# Side-chain substitutions in a minibinder against a bacterial TIR domain-containing protein

The target was a bacterial TIR domain-containing protein.

Target sequence: MIPQEAFLSHSSKNREFVSHLANELRRHGVPVWYSETNILGAQQWHDEIGKALRRCDWFIIVLSPDAVDSMWVKRELIFTLQDQRFEDKILPILYQPCEYTKLSWVLPSFQIINFNDNFEEGCRDLLRVFGLGYIYI

Starting minibinder: SEEEKFKKELEKIVKAYKDGEIDDDEFNEKLEKLFKKADDYIEEEELDDDYLVYQLMELAFDLLAQ

A model of the two together, with the target as the first chain:
């Protein structure tokens, strides 16, 4: 089932990977949102994070050492874990080996999609969750 | 309750921001401190989930949307 829009939770230090992933998802018809800036403050809570978390129906969390150290990533994960709108719609993806249980003890119970070894295989596996086939070019 | 104290503090921070008493940087600093206190409270009381954090985030989104 194709998302209305998927929230890509990530560390700002991993934005190059996230930009690449977002392009792949969009060319397969999956709308995505992620922060393109390091904005802090009330405007960020109102105009970016809050609106995006209320609009999106899927949550993709990019697991990396930088994400584990991000208070924003942890808070976004906590929000979606408790919000029934995201029930069964949280997708952890492994970009880089990390201690992701520091974000939440429940993450090992999820099917974690591996992007660490092969980006195309990660994309294929992720798109399969949405019922989509990977389009090779 | 302790939970209500966190919620009332959040309401004060958002009200101060909306009234123009604090700017975006001050708002962010106060909000980060509040969430850190909530994290510390959860750890000190050995609570088994982060429901307080969720409640505070939801309240913040609601208040800022008004």
């Amino acid at each position: 089932m194709i998302p209305q829009e998927a929230f890509l939770s990530h560390s700002s230090k991993n934005r190059e990977f996230v930009s690449h992933l977002a392009n792949e998802l969009r060319r397969h018809g999956v709308p995505v949102w992620y922060s393109e800036t390091n904005i802090l403050g009330a405007q960020q809570w109102h105009d970016e994070i809050g609106k995006a978390l209320r609009r999106c129906d899927w949550f993709i969390i990019v697991l990396s050492p930088d994400a584990v150290d991000s208070m924003w990533v942890k808070r976004e994960l906590i929000f979606t874990l408790q919000d029934q709108r995201f029930e069964d719609k949280i997708l952890p993806i492994l970009y880089q080996p990390c201690e992701y249980t520091k974000l939440s003890w429940v993450l090992p119970s999820f099917q974690i999609i591996n992007f660490n070894d092969n980006f195309e295989e990660g994309c294929r596996d992720l798109l399969r969750v949405f019922g989509l086939g990977y389009i090779y070019i | 309750s302790e939970e209500e104290k966190f919620k009332k503090e959040l309401e004060k921070i958002v009200k101060a921001y909306k009234d123009g008493e604090i700017d975006d940087d001050e708002f962010n600093e106060k909000l980060e401190k509040l969430f850190k206190k909530a994290d510390d409270y959860i750890e000190e009381e050995e609570l088994d989930d982060d429901y307080l954090v969720y409640q505070l985030m939801e309240l913040a989104f609601d208040l800022l949307a008004q």

All structures and outcomes described here were predicted by computation, and none has been tested experimentally.

## Helix 3 and the loop leading into it

The first variant, Leu64Phe, was expected to bind about as well as the starting design, which remained the baseline. Near the end of the binder's helix 3, Leu64 made a backbone hydrogen bond to target His46. Phenylalanine kept that bond and added packing against target Ala42 and His46, but the extra contact brought no evident benefit.

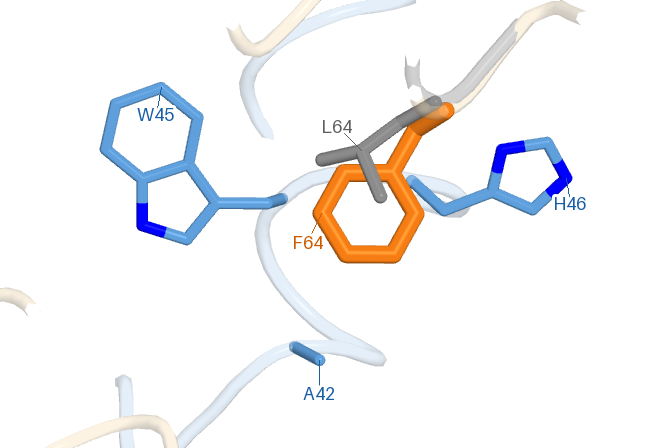
Leu64Phe beside target Ala42, Trp45 and His46, with the old side chain in gray, the new one in orange and target residues in blue. The close-ups each come from a single predicted structure, whose polar contacts are dashed; some don't hold up in repeat predictions, and the text doesn't count them.

Asp50Gly left predicted binding essentially unchanged and was not kept. The aspartate, in the loop before helix 3, rested against target Ile78, whereas glycine only grazed Ile78 and Gln82. Elsewhere, binder Asp39 gained a salt bridge to target Arg75. A carboxylate is a poor partner for isoleucine, so there may have been little to lose.

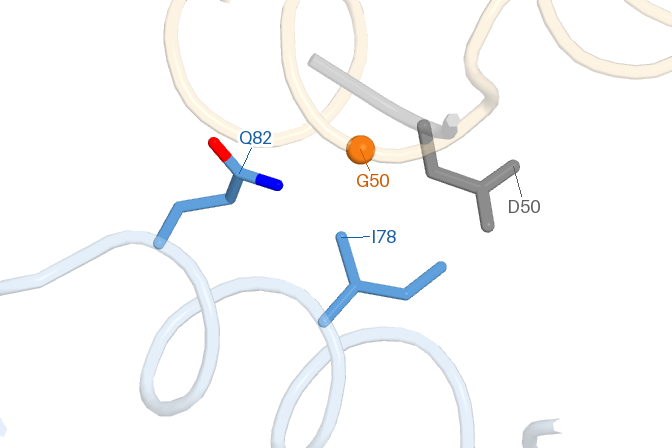
Asp50Gly with target Ile78 and Gln82.

Glu58Val was expected to be a stronger binder and became the baseline. On helix 3, Glu58 had made a backbone hydrogen bond to target Arg54, while valine only brushed Arg54 and Phe79. The gains appeared elsewhere: binder Glu32 met target Met71, binder Asp39 paired with target Arg75, and binder Tyr54 hydrogen-bonded to target Asp83. A compact, nonpolar side chain may have let the neighboring residues settle better.

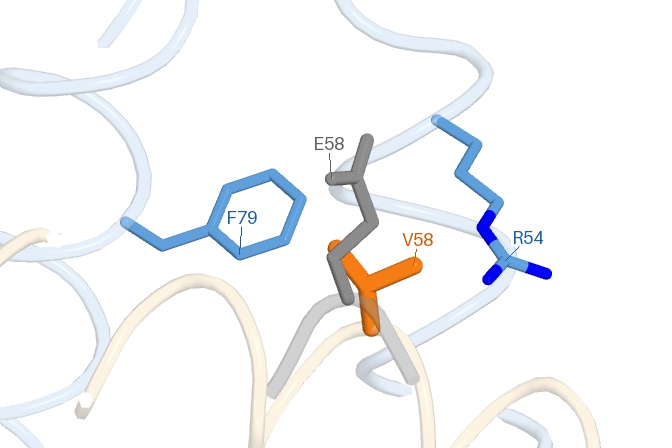
Glu58Val with target Arg54 and Phe79.

With Asp50His, the prediction was a weaker binder, so aspartate stayed. Histidine still lay against target Ile78, but binder Leu31 lost its contact with target Trp72. A ring in this loop may have shifted the binder enough to disturb helix 2.

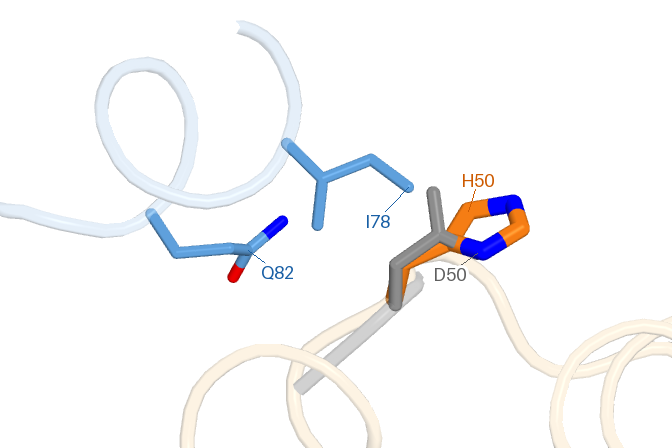
Asp50His near target Ile78 and Gln82.

## Helix 2 and the surface around target Arg75

Asn28His/Lys36Pro was expected to be a far weaker binder and was discarded. Both original residues sat on helix 2 with only glancing contacts, Asn28 to target Ala42 and Lys36 to target Arg75. The variant could not be placed reliably on the target. Proline lacks the backbone NH needed for helical hydrogen bonding, which makes it a plausible cause, although the substitutions were not tried separately.

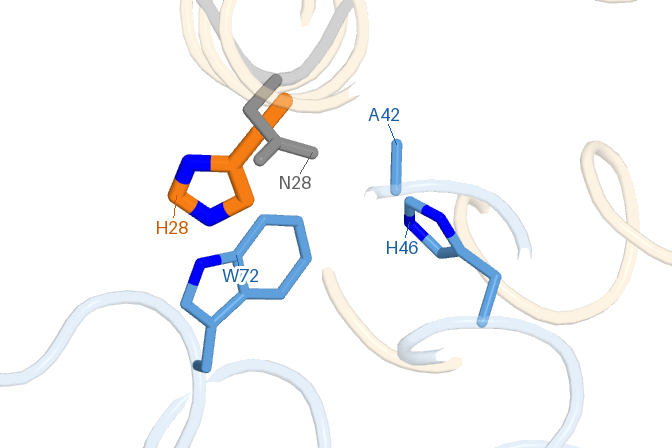
Asn28His, with the variant overlaid on the earlier design's pose, near target Ala42, His46 and Trp72.

Asp39Glu/Ala60Gly gave a stronger predicted binder, and both substitutions entered the baseline. Glu39 on helix 2 kept the salt bridge to target Arg75 with a side chain one methylene longer. On helix 3, Gly60 lightly touched target Trp45, where alanine had made no lasting contact.

Binder Phe27 and Phe35 also gained packing against target Trp45, and binder Glu32 traded its contact with target Met71 for a salt bridge to Arg75. Binder Phe61 lost contact with target His46. Longer reach at 39 or extra room at 60 could have produced this rearrangement, and this variant alone could not distinguish them.

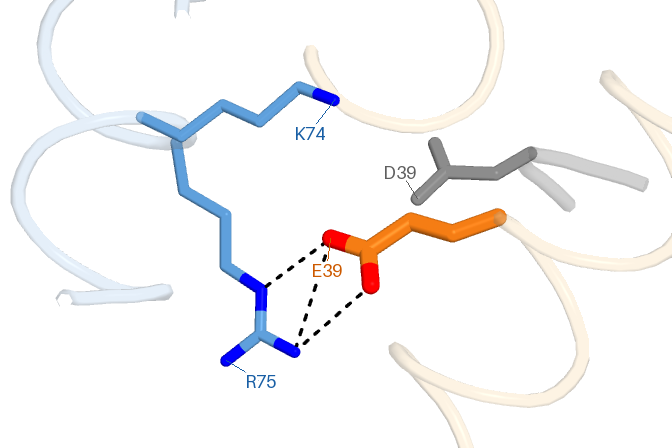
Asp39Glu with target Lys74 and Arg75.

Met57Lys was expected to bind far more weakly and was dropped. From the middle of helix 3, methionine had nestled against target Arg75 and Phe79, but with lysine no dependable bound arrangement emerged. The two side chains are similar in length, so charge was the likely problem: lysine would bring a positive group into a partly buried site beside an arginine.

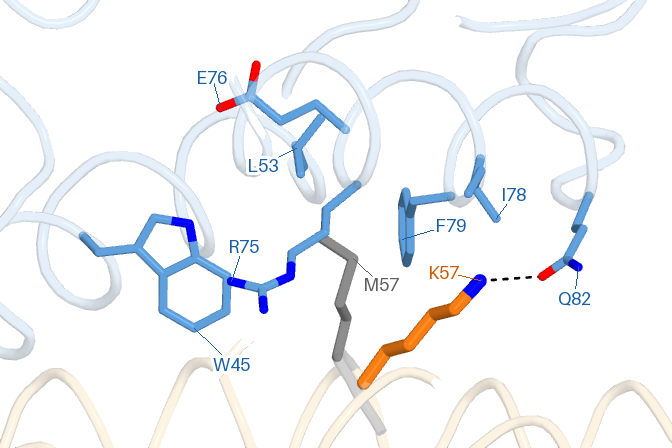
Met57Lys among target Trp45, Leu53, Arg75, Glu76, Ile78, Phe79 and Gln82.

A far weaker binder was also predicted for Leu31Ala/Met57Arg, leaving the baseline as it was. Leu31 on helix 2 had lain against target Trp45 and Trp72, and Met57 against target Arg75 and Phe79. The variant's placement was too uncertain to read new contacts. The result fitted the idea that position 57 tolerates positive charge poorly, though shortening Leu31 could also have removed useful hydrophobic packing.

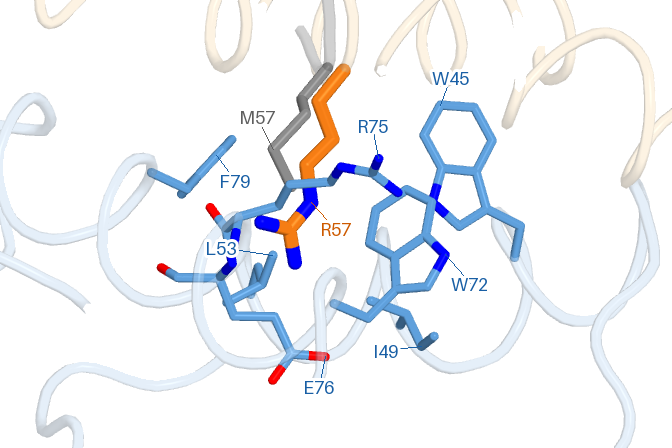
Met57Arg, with the variant overlaid on the earlier design's pose, among target residues including Trp45, Trp72, Arg75 and Phe79.

## From target Arg75 to the edge at Gln82 and Asp83

Asp50Gly/Tyr51Arg was expected to be a stronger binder, and the pair was carried forward. Gly50 gave up packing against target Ile78 for faint contact with Ile78 and Gln82. At the start of helix 3, Arg51 only skimmed target Gln82, as tyrosine had. These contacts did not explain the gain. Asp50Gly alone had been neutral on an earlier baseline, which suggested a role for Arg51 or the combination without establishing either.

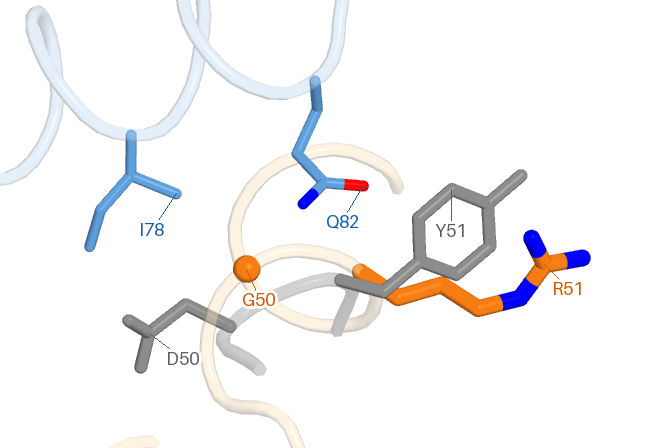
Asp50Gly/Tyr51Arg with target Ile78 and Gln82.

The reversion Glu39Asp produced a weaker predicted binder, so glutamate was retained. Both acids formed a salt bridge to target Arg75, but this single substitution showed that the longer one was preferred in this baseline. Glutamate probably reached the arginine with better geometry, a difference that the mere presence of a salt bridge would not reveal.

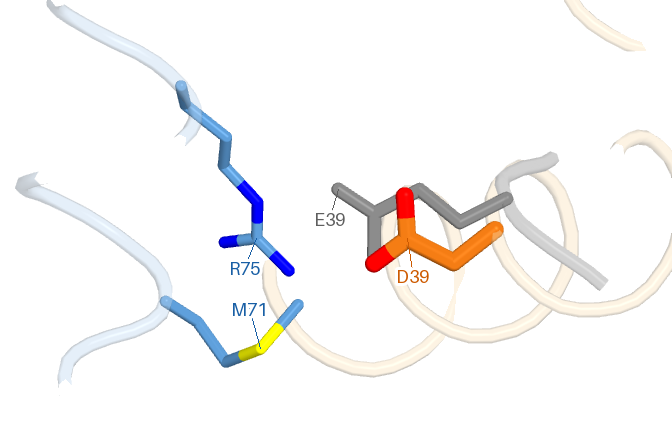
Glu39Asp with target Met71 and Arg75.

Gly50Phe/Tyr54Arg was expected to be a weaker binder and was set aside. Phe50 leaned on target Ile78 and made a backbone hydrogen bond to Gln82. On helix 3, the new arginine kept tyrosine's packing against target Phe79, Gln82 and Asp83, replaced the hydrogen bond to Asp83 with a salt bridge, and hydrogen-bonded to the backbone of Phe79.

Meanwhile, binder Phe61 lost target Phe79 and gained His46. The added polar contacts may not have repaid the altered aromatic packing, or a ring at position 50 may have been unwelcome, as histidine had seemed to be.

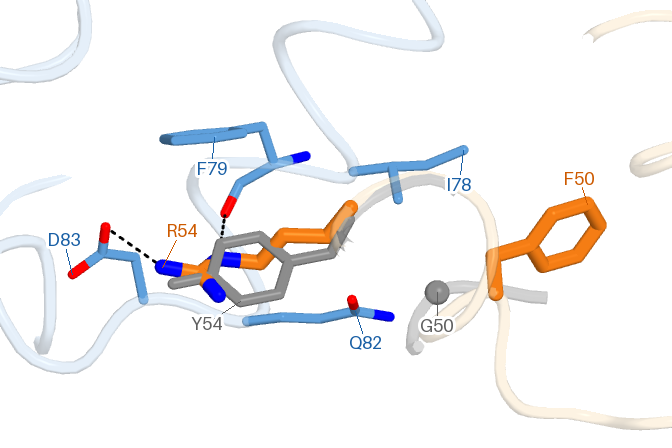
Gly50Phe/Tyr54Arg with target Ile78, Phe79, Gln82 and Asp83.

## The aromatic surface of target Trp45, Trp72 and Phe79

For Phe35Ala, the expectation was a far weaker binder, and phenylalanine stayed. Its ring had extended from helix 2 to target Trp45, Trp72 and Arg75, whereas alanine scarcely reached Trp45 and Arg75. Binder Phe27, Leu31 and Leu64 also lost contact with target Ala42, Trp72 and Trp45, respectively. New contacts from binder Asn28 to target Gln44 and Trp45, and from binder Met57 to Trp45, did not compensate. The ring appeared to support the seating of the surrounding interface.

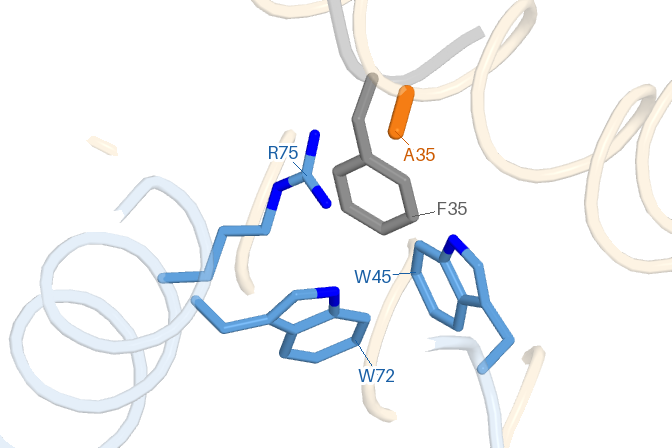
Phe35Ala with target Trp45, Trp72 and Arg75.

Glu32Asp/Tyr54Met was predicted to bind more weakly and was not adopted. Asp32 preserved the salt bridge from helix 2 to target Arg75. Met54 still lay against target Phe79, Gln82 and Asp83, but lacked tyrosine's hydroxyl and lost the hydrogen bond to Asp83. Binder Phe61 also gave up target Leu53 and Phe79 while gaining His46. Either the shorter acid or the loss of tyrosine could have been responsible.

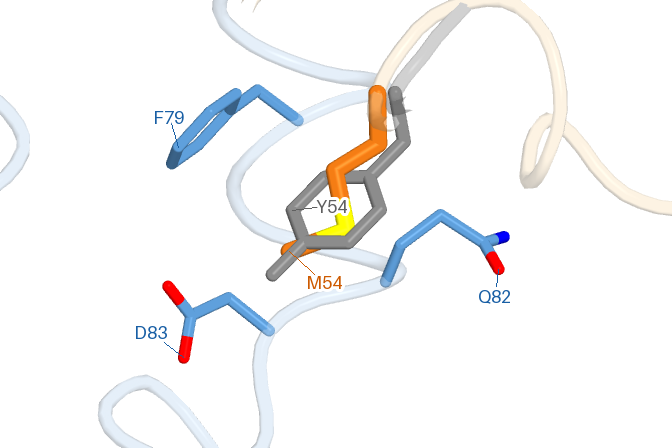
Tyr54Met with target Phe79, Gln82 and Asp83.

## Helix 2 and the loop before it

Phe27Glu/Leu64Met was expected to be a weaker binder, so the baseline held. Phe27, early in helix 2, had covered target Gly41, Ala42 and Trp45. Glutamate instead contacted Ala42 and His46, hydrogen-bonding to the histidine. Met64 kept leucine's contact with target His46 but lost Trp45, and binder Leu31 and Phe35 both lost target Trp72. Reduced packing around the tryptophans probably outweighed the new hydrogen bond, though neither substitution could be singled out.

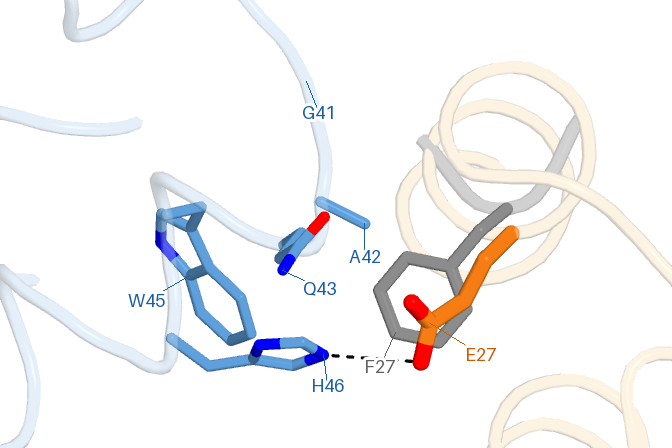
Phe27Glu with target Gly41, Ala42, Gln43, Trp45 and His46.

Glu21Lys made no appreciable difference to predicted binding and was not carried forward. Neither side chain at this binder loop position stayed in contact with the target, which likely explained why even a charge reversal mattered so little.

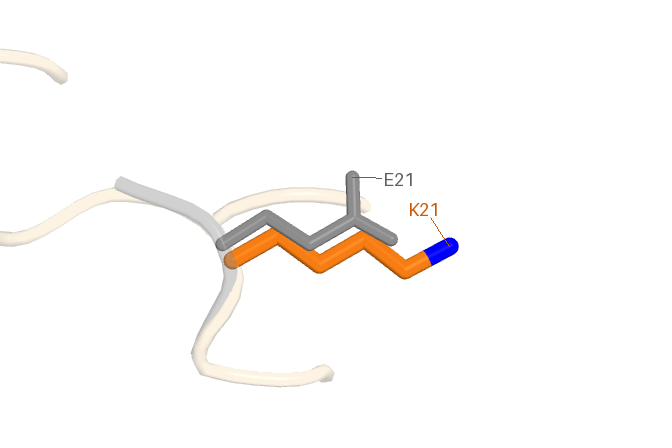
Glu21Lys, with no target residue close enough to be drawn.

Phe27Trp was expected to be a stronger binder and became the baseline. Tryptophan covered the same target residues as phenylalanine: Gly41, Ala42 and Trp45. Binder Asn28 gained a hydrogen bond to the backbone of target Gly41, and binder Phe61 gained packing against target His46 and Ile49, although binder Phe35 lost Trp45. The broader ring may have fitted this patch better while keeping it largely nonpolar.

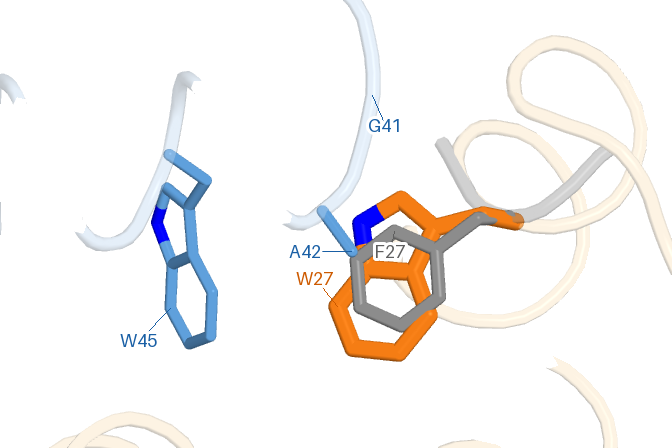
Phe27Trp with target Gly41, Ala42 and Trp45.

Leu31Glu yielded a weaker predicted binder and was rejected. Leucine had touched both target Trp45 and Trp72, while glutamate kept Trp45 and formed a salt bridge to target Arg75. Binder Glu32 and Glu39 both lost their bridges to that arginine, and binder Phe35 exchanged Trp72 for Trp45. Binder Phe61 gained contact with target Arg54. The new acid seemed to compete for an arginine that already had partners, at a site better suited to a hydrophobic side chain.

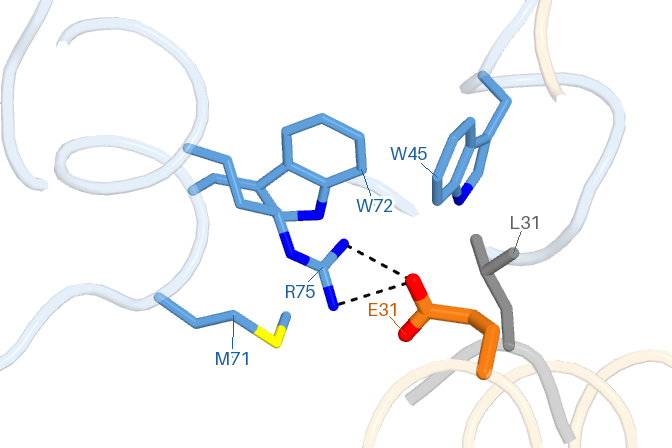
Leu31Glu with target Trp45, Met71, Trp72 and Arg75.

## The whole interface

The best design was the baseline reached with Phe27Trp. It carried Phe27Trp/Asp39Glu/Asp50Gly/Tyr51Arg/Glu58Val/Ala60Gly and was expected to be a far stronger binder than the starting design, with a confidently predicted interface.

Final sequence: SEEEKFKKELEKIVKAYKDGEIDDDEWNEKLEKLFKKAEDYIEEEELDDGRLVYQLMVLGFDLLAQ

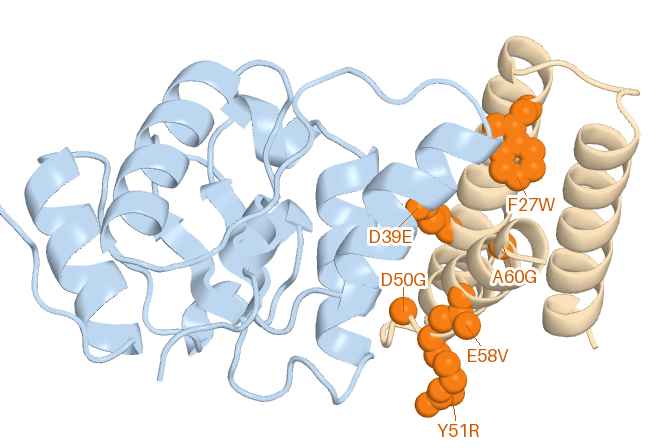
The final complex, with the target in pale blue, the binder in pale orange and side chains that differ from the start as orange spheres.

Against this target, the predictions favored a broad hydrophobic face across binder helices 2 and 3. That meant a large aromatic at 27 over target Gly41, Ala42 and Trp45, leucine at 31 against both target tryptophans, and phenylalanine at 35 against target Trp72 and Arg75. Near target Phe79, they preferred uncharged methionine at 57 and valine at 58. Binder Phe61 made extensive contacts but was never varied, and phenylalanine offered no advantage over leucine at 64.

Around that face, the favored design paired binder Glu32 and Glu39 with target Arg75, with the longer acid preferred at 39. Binder Tyr54 both packed against and hydrogen-bonded to target Asp83, while the unvaried binder Asp62 paired with target Arg54. Binder Gly50, Arg51 and Gly60 came through paired substitutions, so their individual value remained uncertain.

The predictions argued against positive charge at 57, an acid at 31 and truncation of the ring at 35. Rings at 50 also looked unfavorable, as did an acid at 27 and proline within helix 2, though those last two were seen only in pairs. New hydrogen bonds and salt bridges generally did not help when they came at the cost of packing against the target's aromatic residues.